A minibinder against a PD1-like protein from Oscillospiraceae

The surface covered by this binder is a stretch of beta sheet with an exposed edge strand, where nonpolar side chains lie among a few charged ones. It belongs to a predicted DNA-binding protein with a PD1-like DNA-binding motif, from Oscillospiraceae.

The target sequence, possibly one domain of the protein: MPAIMNHKIGRLLAIRLGPGEDLLRGILESCQKYDFQNAALLSGIGSLKEVRIFNECLMSTTGEEIVYGYDQEPRAWGGRQGVMELCSVKGTVYTSPNGKSTHDLHVAFSNSAGTVLGGRLAEGSLVNLTAEIVIGELL

The starting binder, 66 residues long: MSEEEKFLIEQEKPLSDAVRYLKENPELAKDGDQALAAAAMVAYRANGGDDAFIVSVDELRRKVKE

The two are predicted to dock like this:
């Protein structure tokens, strides 16, 4: 039997992150600013110019983050593609009353060739033009 | 006027836009979280995306029924 948790959505928070903003930090800081102690990302799309992820299926022995970017030579990309599409950022954020956050956020992103990659979102993933994110407060 | 009062006044248009969107798309109001996400995105885009938009789900659902 799966674990079942019933939550009510309290408030919705919609934010837009702009060029050069850190996707993860923007999400965490917004939850902290508005006191969203338990939050779920309901929608998250946009464009990125740098992506940092952990892929636990590929990294079970190393723990190293993987970086993709315009100026990078990422193995999965095979070259420079410019802007990457943020197809999805999803997951949960817990922010304690003292302001410390924990999170489990995953992204899917694509290049101009239509290759889609993904993993657990790491700090340092940078927005290209915009990222539009809707966050629900879990009560 | 306090900063909190100014913030609340500035939320009136996004809330009104979200309510109108849900009234114009009544089947979305029955679909739970997807309808709420769509309403929030509509309100956010109507505001130009420069400010955070925040709304109580209970208030949003209540106003849609009015």
């Amino acid at each position: 039997m799966p674990a079942i948790m019933n939550h009510k959505i309290g408030r919705l928070l919609a934010i837009r992150l702009g060029p050069g903003e850190d996707l993860l930090r923007g999400i965490l800081e917004s939850c902290q600013k508005y006191d969203f102690q338990n939050a779920a990302l309901l929608s998250g799309i946009g464009s990125l110019k740098e992506v940092r992820i952990f892929n636990e299926c590929l990294m079970s022995t190393t723990g190293e983050e993987i970086v993709y970017g315009y100026d990078q030579e990422p193995r999965a990309w095979g070259g420079r593609q410019g802007v990457m599409e943020l197809c999805s950022v999803k997951g949960t954020v817990y922010t304690s009353p003292n302001g410390k956050s924990t999170h489990d956020l995953h992204v899917a992103f694509s290049n101009s060739a239509g290759t889609v990659l993904g993993g657990r979102l790491a700090e340092g993933s940078l927005v290209n033009l915009t990222a539009e994110i809707v966050i629900g407060e879990l009560l | 006027m306090s900063e909190e009062e100014k913030f609340l006044i500035e939320q009136e248009k996004p809330l009104s836009d979200a309510v109108r969107y849900l009234k114009e798309n009544p089947e979305l109001a029955k679909d739970g979280d997807q309808a709420l996400a769509a309403a929030a995105m509509v309100a956010y885009r109507a505001n130009g995306g420069d400010d955070a938009f925040i709304v109580s789900v209970d208030e949003l659902r209540r106003k849609v029924k009015e």

The binder lays its third helix across the sheet and pairs a short strand with the edge, where binder Phe53, Val55 and Val57 form backbone hydrogen bonds with target Ala14, Leu12 and Gly10. All structures and outcomes here are computed predictions rather than measurements. Each step begins from the current lead, the best design up to that point.

Step 1. Binder Leu36, which rests against target Leu12 from the third helix, changes to Ile. The variant ranks lower and is set aside. It cannot be placed reliably on the target, so contacts offer no explanation, though a beta-branched side chain may suit this helical position poorly.

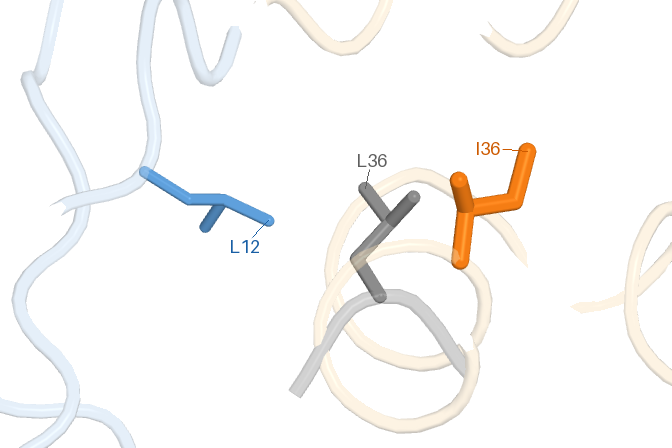
Leu36 to Ile beside target Leu12, with the old side chain in gray, the new one in orange and the target in blue. The close-ups each come from a single predicted structure, whose polar contacts are dashed; the text follows the consensus of the predictions, so the two can differ.

Step 2. Tyr44 changes to Trp and Ile54 to Arg. The helical tyrosine touches target Ala14, Ile15, Arg16 and Glu132, while the strand isoleucine meets target Arg11, Tyr34 and Phe36. Predicted binding is greatly reduced, and both changes are dropped. No dependable arrangement emerges. Tryptophan may be too large, and arginine may be repelled by target Arg11, but the effects cannot be separated.

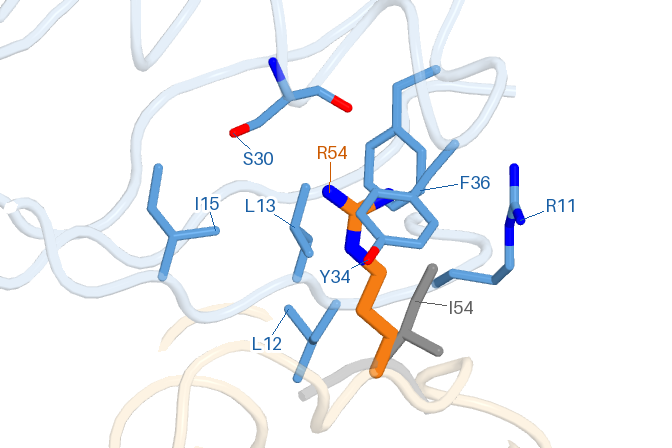
Ile54 to Arg, laid onto the earlier design's pose, near target Arg11, Leu13, Tyr34 and Phe36.

Step 3. Arg45 to Phe and Asp58 to Glu alter helical residues that form salt bridges with target Glu132 and Lys8, respectively. The modelled interaction gets weaker, so the current lead stays. The binder's position becomes uncertain. Losing the positive charge opposite target Glu132 is the likelier cause, since the other change preserves charge.

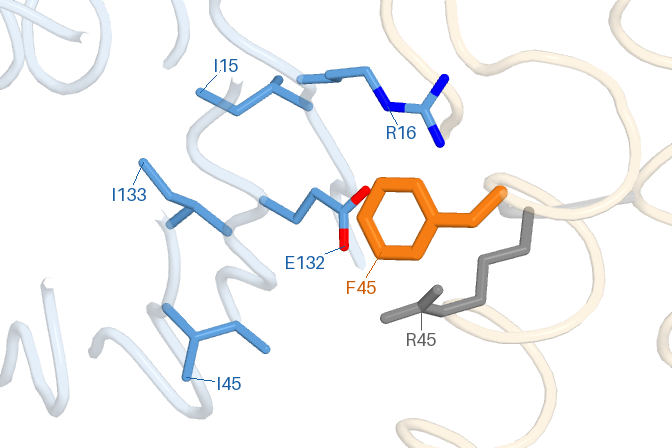
Arg45 to Phe, with target Arg16, Ile45 and Glu132 nearby.

Step 4. Leu36 to Phe is paired with Ala37 to Ile, at neighboring helix positions that contact target Leu12 and Leu42. The pair ranks worse and is discarded. The complex is too uncertain to interpret, although added bulk could hold the helix away from the sheet.

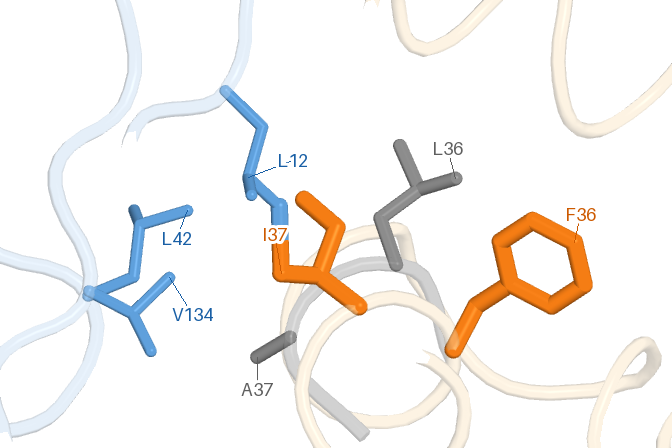
Leu36 to Phe and Ala37 to Ile, facing target Leu12, Leu42 and Val134.

Step 5. Leu36 to Phe, beside target Leu12, now accompanies Ala40 to Met, where the alanine sits against target Val134. Predicted binding is reduced, leaving the starting design in place. Again there is no trustworthy placement. Crowding beneath the helix is plausible, but neither change is tested alone.

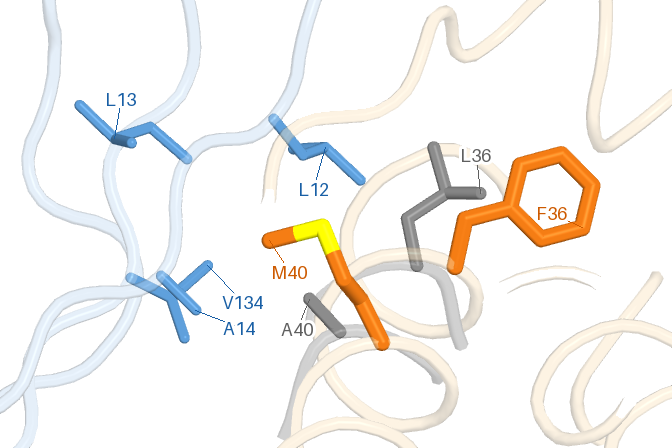
Leu36 to Phe and Ala40 to Met, near target Leu12, Ala14 and Val134.

Step 6. Tyr44 changes to Leu and Asp50 to Lys. The tyrosine lies over the target's edge strand and hydrogen bonds to the backbone of its Arg16, while the loop aspartate forms a salt bridge with that arginine. The variant ranks far higher and becomes the current lead. Leu44 retains contact with target Ala14, Ile15, Arg16 and Glu132, and both new residues hydrogen bond to Arg16 through their backbones. Binder Ala37 also reaches target Val134, although Gly49 and Ala52 of the binder lose contacts. The smaller leucine may let the helix settle onto the sheet, but the gain belongs to the pair.

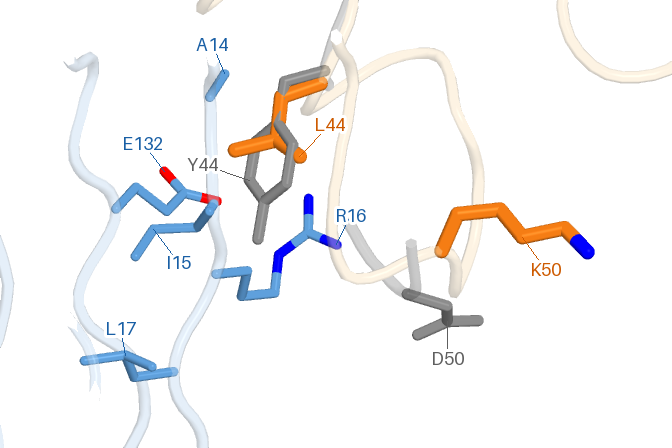
Tyr44 to Leu and Asp50 to Lys, with target Ala14, Ile15, Arg16 and Glu132.

Step 7. Leu44, covering target Ala14 through Arg16 and Glu132, changes to Ser, and Asp58, now only grazing target Lys8, changes to Glu. The modelled interaction gets much weaker, and neither change is kept. The binder finds no well-defined position, probably because small, polar serine cannot cover the patch that leucine buries.

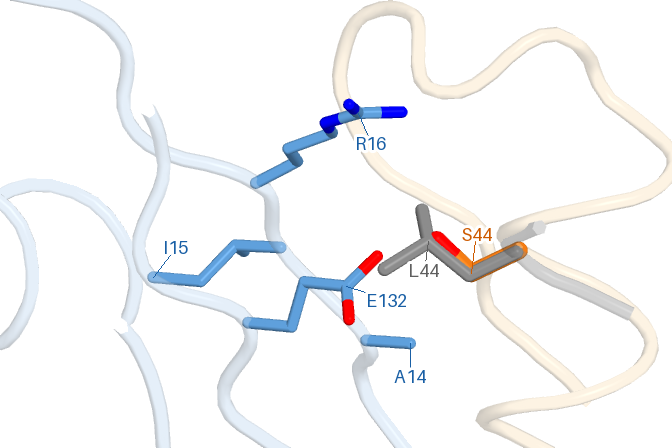
Leu44 to Ser, opposite target Ala14, Ile15, Arg16 and Glu132.

Step 8. Leu44 to Trp, over the same patch, comes with Asp33 to Tyr, at a helix position touching target Ile9. This design ranks far worse and is dropped. Tyr33 still meets target Ile9, and Trp44 stays on the edge strand but leaves target Glu132. Binder Ala37 loses target Leu42 and Val134, and binder Ala40 also loses Val134, suggesting that the large ring props the helix off the sheet.

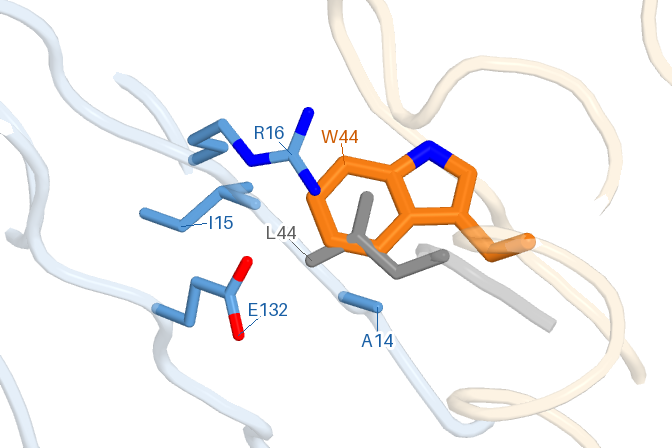
Leu44 to Trp, among target Ala14, Ile15, Arg16 and Glu132.

Step 9. Leu36, still resting on target Leu12, changes to Asp. Predicted binding is improved, and this becomes the current lead. Aspartate hardly reaches Leu12, and binder Val55 also loses its packing there, so the contacts do not explain the gain. The position may simply prefer a short polar side chain to a bulky nonpolar one.

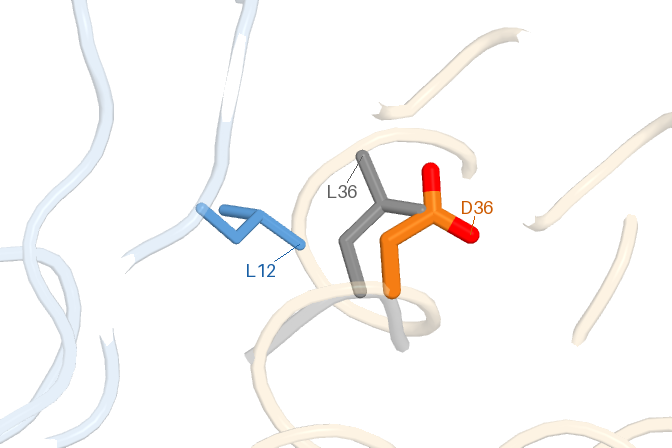
Leu36 to Asp, next to target Leu12.

Step 10. Arg45 to Leu replaces the salt-bridge partner of target Glu132, and Ala52 to Asn alters a strand residue that brushes target Ala14, Ile15 and Tyr34. The variant ranks far lower and is not kept. Its binding geometry is unresolved. Together with step 3, this suggests that the salt bridge matters, though Arg45 never changes alone.

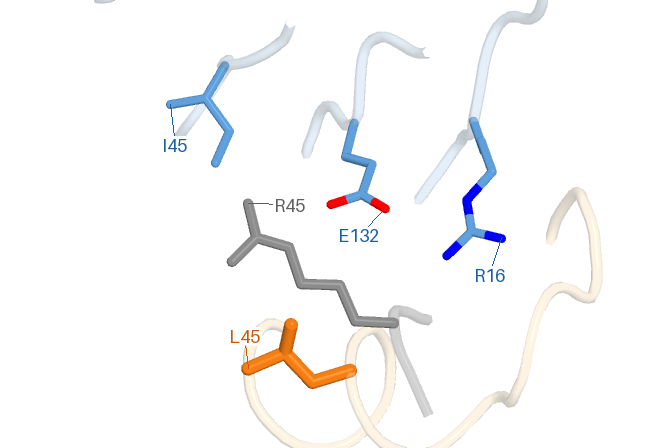
Arg45 to Leu, near target Arg16, Ile45 and Glu132.

Step 11. Pro14, in the first helix and without lasting target contact, changes to Lys, while Asp33, against target Ile9, changes to Ile. The modelled interaction gets stronger, and both changes enter the current lead. Ile33 meets target Ile9, whereas Lys14 finds no steady partner. Binder Ala52 and Val55 regain packing with target Tyr34 and Leu12, while Leu44 loses target Glu132 and Lys50 its bond to target Arg16. A nonpolar partner for Ile9, a helix freed of proline, or both could account for the gain.

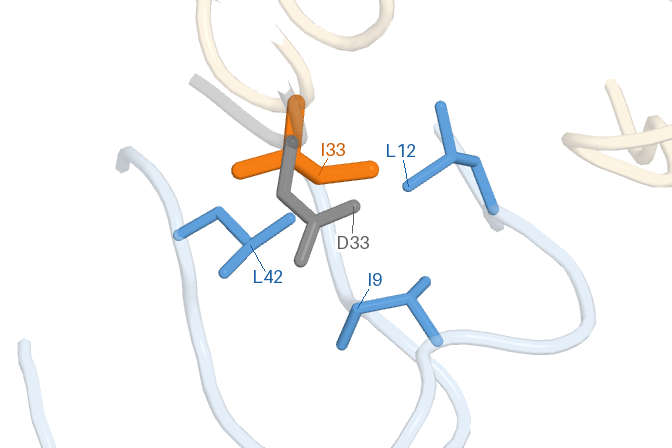
Asp33 to Ile, with target Ile9, Leu12 and Leu42.

Step 12. Lys50, now in a salt bridge with target Glu21, changes to Asp, and Val55, which touches and hydrogen bonds to target Leu12, changes to Ile. Predicted binding is essentially unchanged, so the current lead stays. Asp50 only skims target Arg16, and Ile55 keeps the backbone bond without the packing. Backbone pairing seems to matter more here than either side chain.

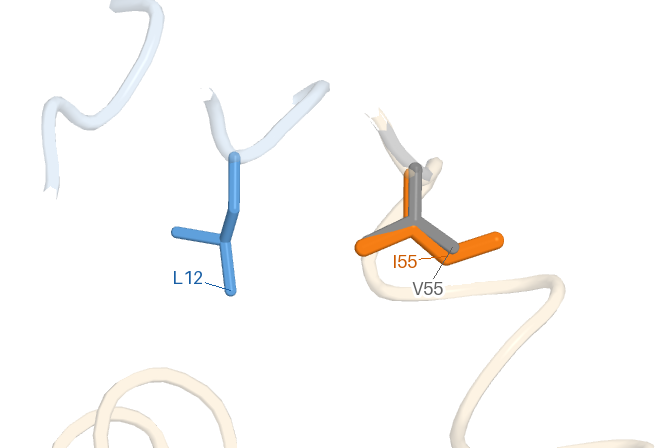
Val55 to Ile, beside target Leu12.

Step 13. Met41 to Glu alters a helix residue lying over target Glu132, Ile133 and Val134, and Asp58 to Glu lengthens the salt-bridge partner of target Lys8. The variant ranks about the same and is not adopted. Glu41 still touches target Val134 and Glu132, despite the latter's like charge, and Glu58 has no lasting contact. The contacts do not explain this tolerance.

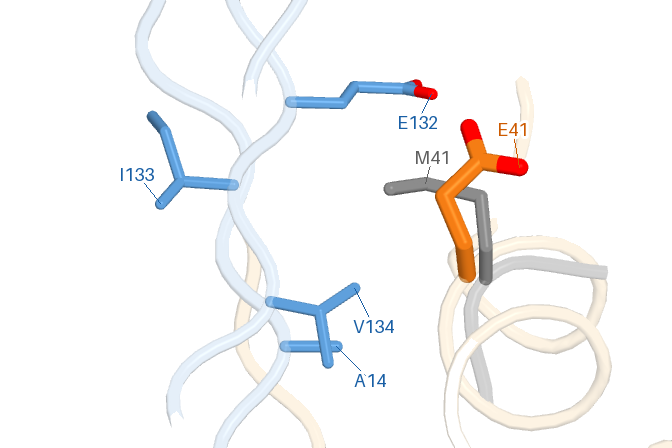
Met41 to Glu, over target Glu132, Ile133 and Val134.

Step 14. Lys50, paired with target Glu21, changes to Ile, and strand residue Asp51, joined backbone to backbone with target Arg16, changes to Glu. The modelled interaction is about as strong as before, and the current lead is retained. Both new residues bond to Arg16 through their backbones, while binder Leu44 regains target Glu132 and binder Met41 loses target Ile133. The Glu21 salt bridge again appears dispensable.

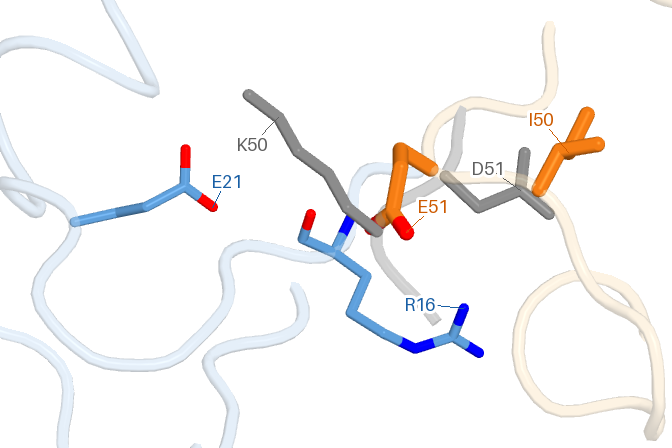
Lys50 to Ile and Asp51 to Glu, near target Arg16 and Glu21.

Step 15. Asp51 to Glu is made alone, at the residue whose backbone pairs with target Arg16. The ranking holds roughly level, and the change is not carried forward. Glu51 has no persistent target contact, while binder Leu44 again reaches target Glu132. This end of the strand seems able to shift at little cost.

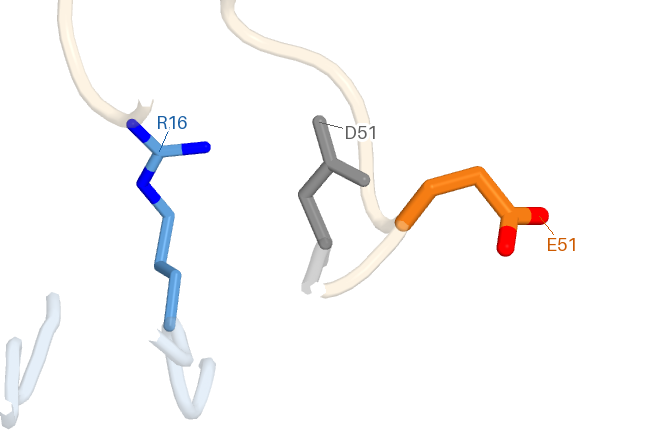
Asp51 to Glu, beside target Arg16.

Step 16. Val57, in the fourth helix, changes to Met. The valine touches target Ile9 and Leu12 and shares a backbone hydrogen bond with target Gly10. Predicted binding is reduced, so valine stays. Methionine preserves these interactions, and binder Ile33 even gains target Leu42, so the contacts do not explain the loss. A long, flexible side chain may fit less neatly.

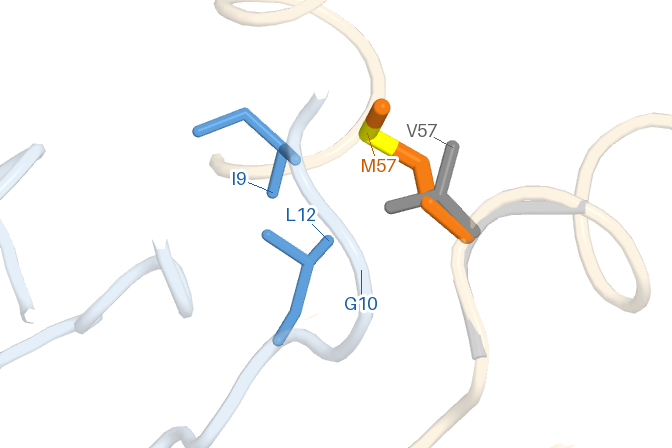
Val57 to Met, with target Ile9, Gly10 and Leu12.

The best design is the lead from step 11, which ranks far higher than the start and has a confidently predicted interface. It carries Pro14 to Lys, Asp33 to Ile, Leu36 to Asp, Tyr44 to Leu and Asp50 to Lys.

Its sequence: MSEEEKFLIEQEKKLSDAVRYLKENPELAKDGIQADAAAAMVALRANGGKDAFIVSVDELRRKVKE

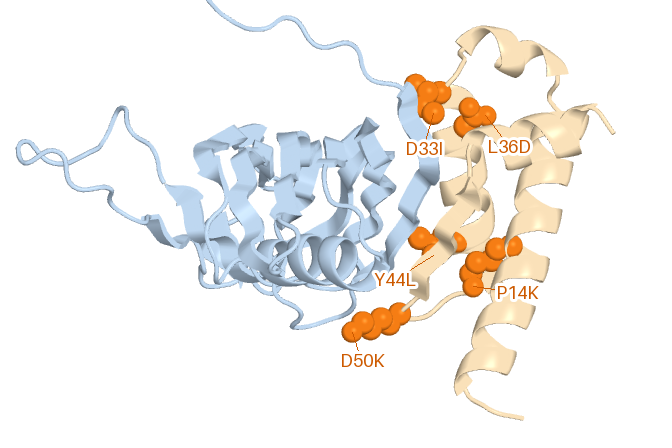
The whole final complex, with the target in pale blue, the binder in pale orange and side chains that differ from the start as orange spheres.

Against this target, the predictions favor a binder that extends the sheet and seats a helix closely on its face. The backbones of binder residues 53, 55 and 57 carry the pairing. Nonpolar Ile54 lies against target Tyr34 and Phe36, and compact Val57 against target Ile9 and Leu12.

Along the binder's helix, the favored pattern is nonpolar Ile33, short polar Asp36, small alanines at 37 and 40, medium-sized Leu44, and positive Arg45 opposite target Glu132. Positions 41, 50, 51 and 58 appear more tolerant. Single changes argue against Ile at 36 and Met at 57. Paired changes, which assign blame less surely, argue against added bulk at 36, 37 and 40, a very large or small polar residue at 44, loss of the charge at 45, and arginine at 54.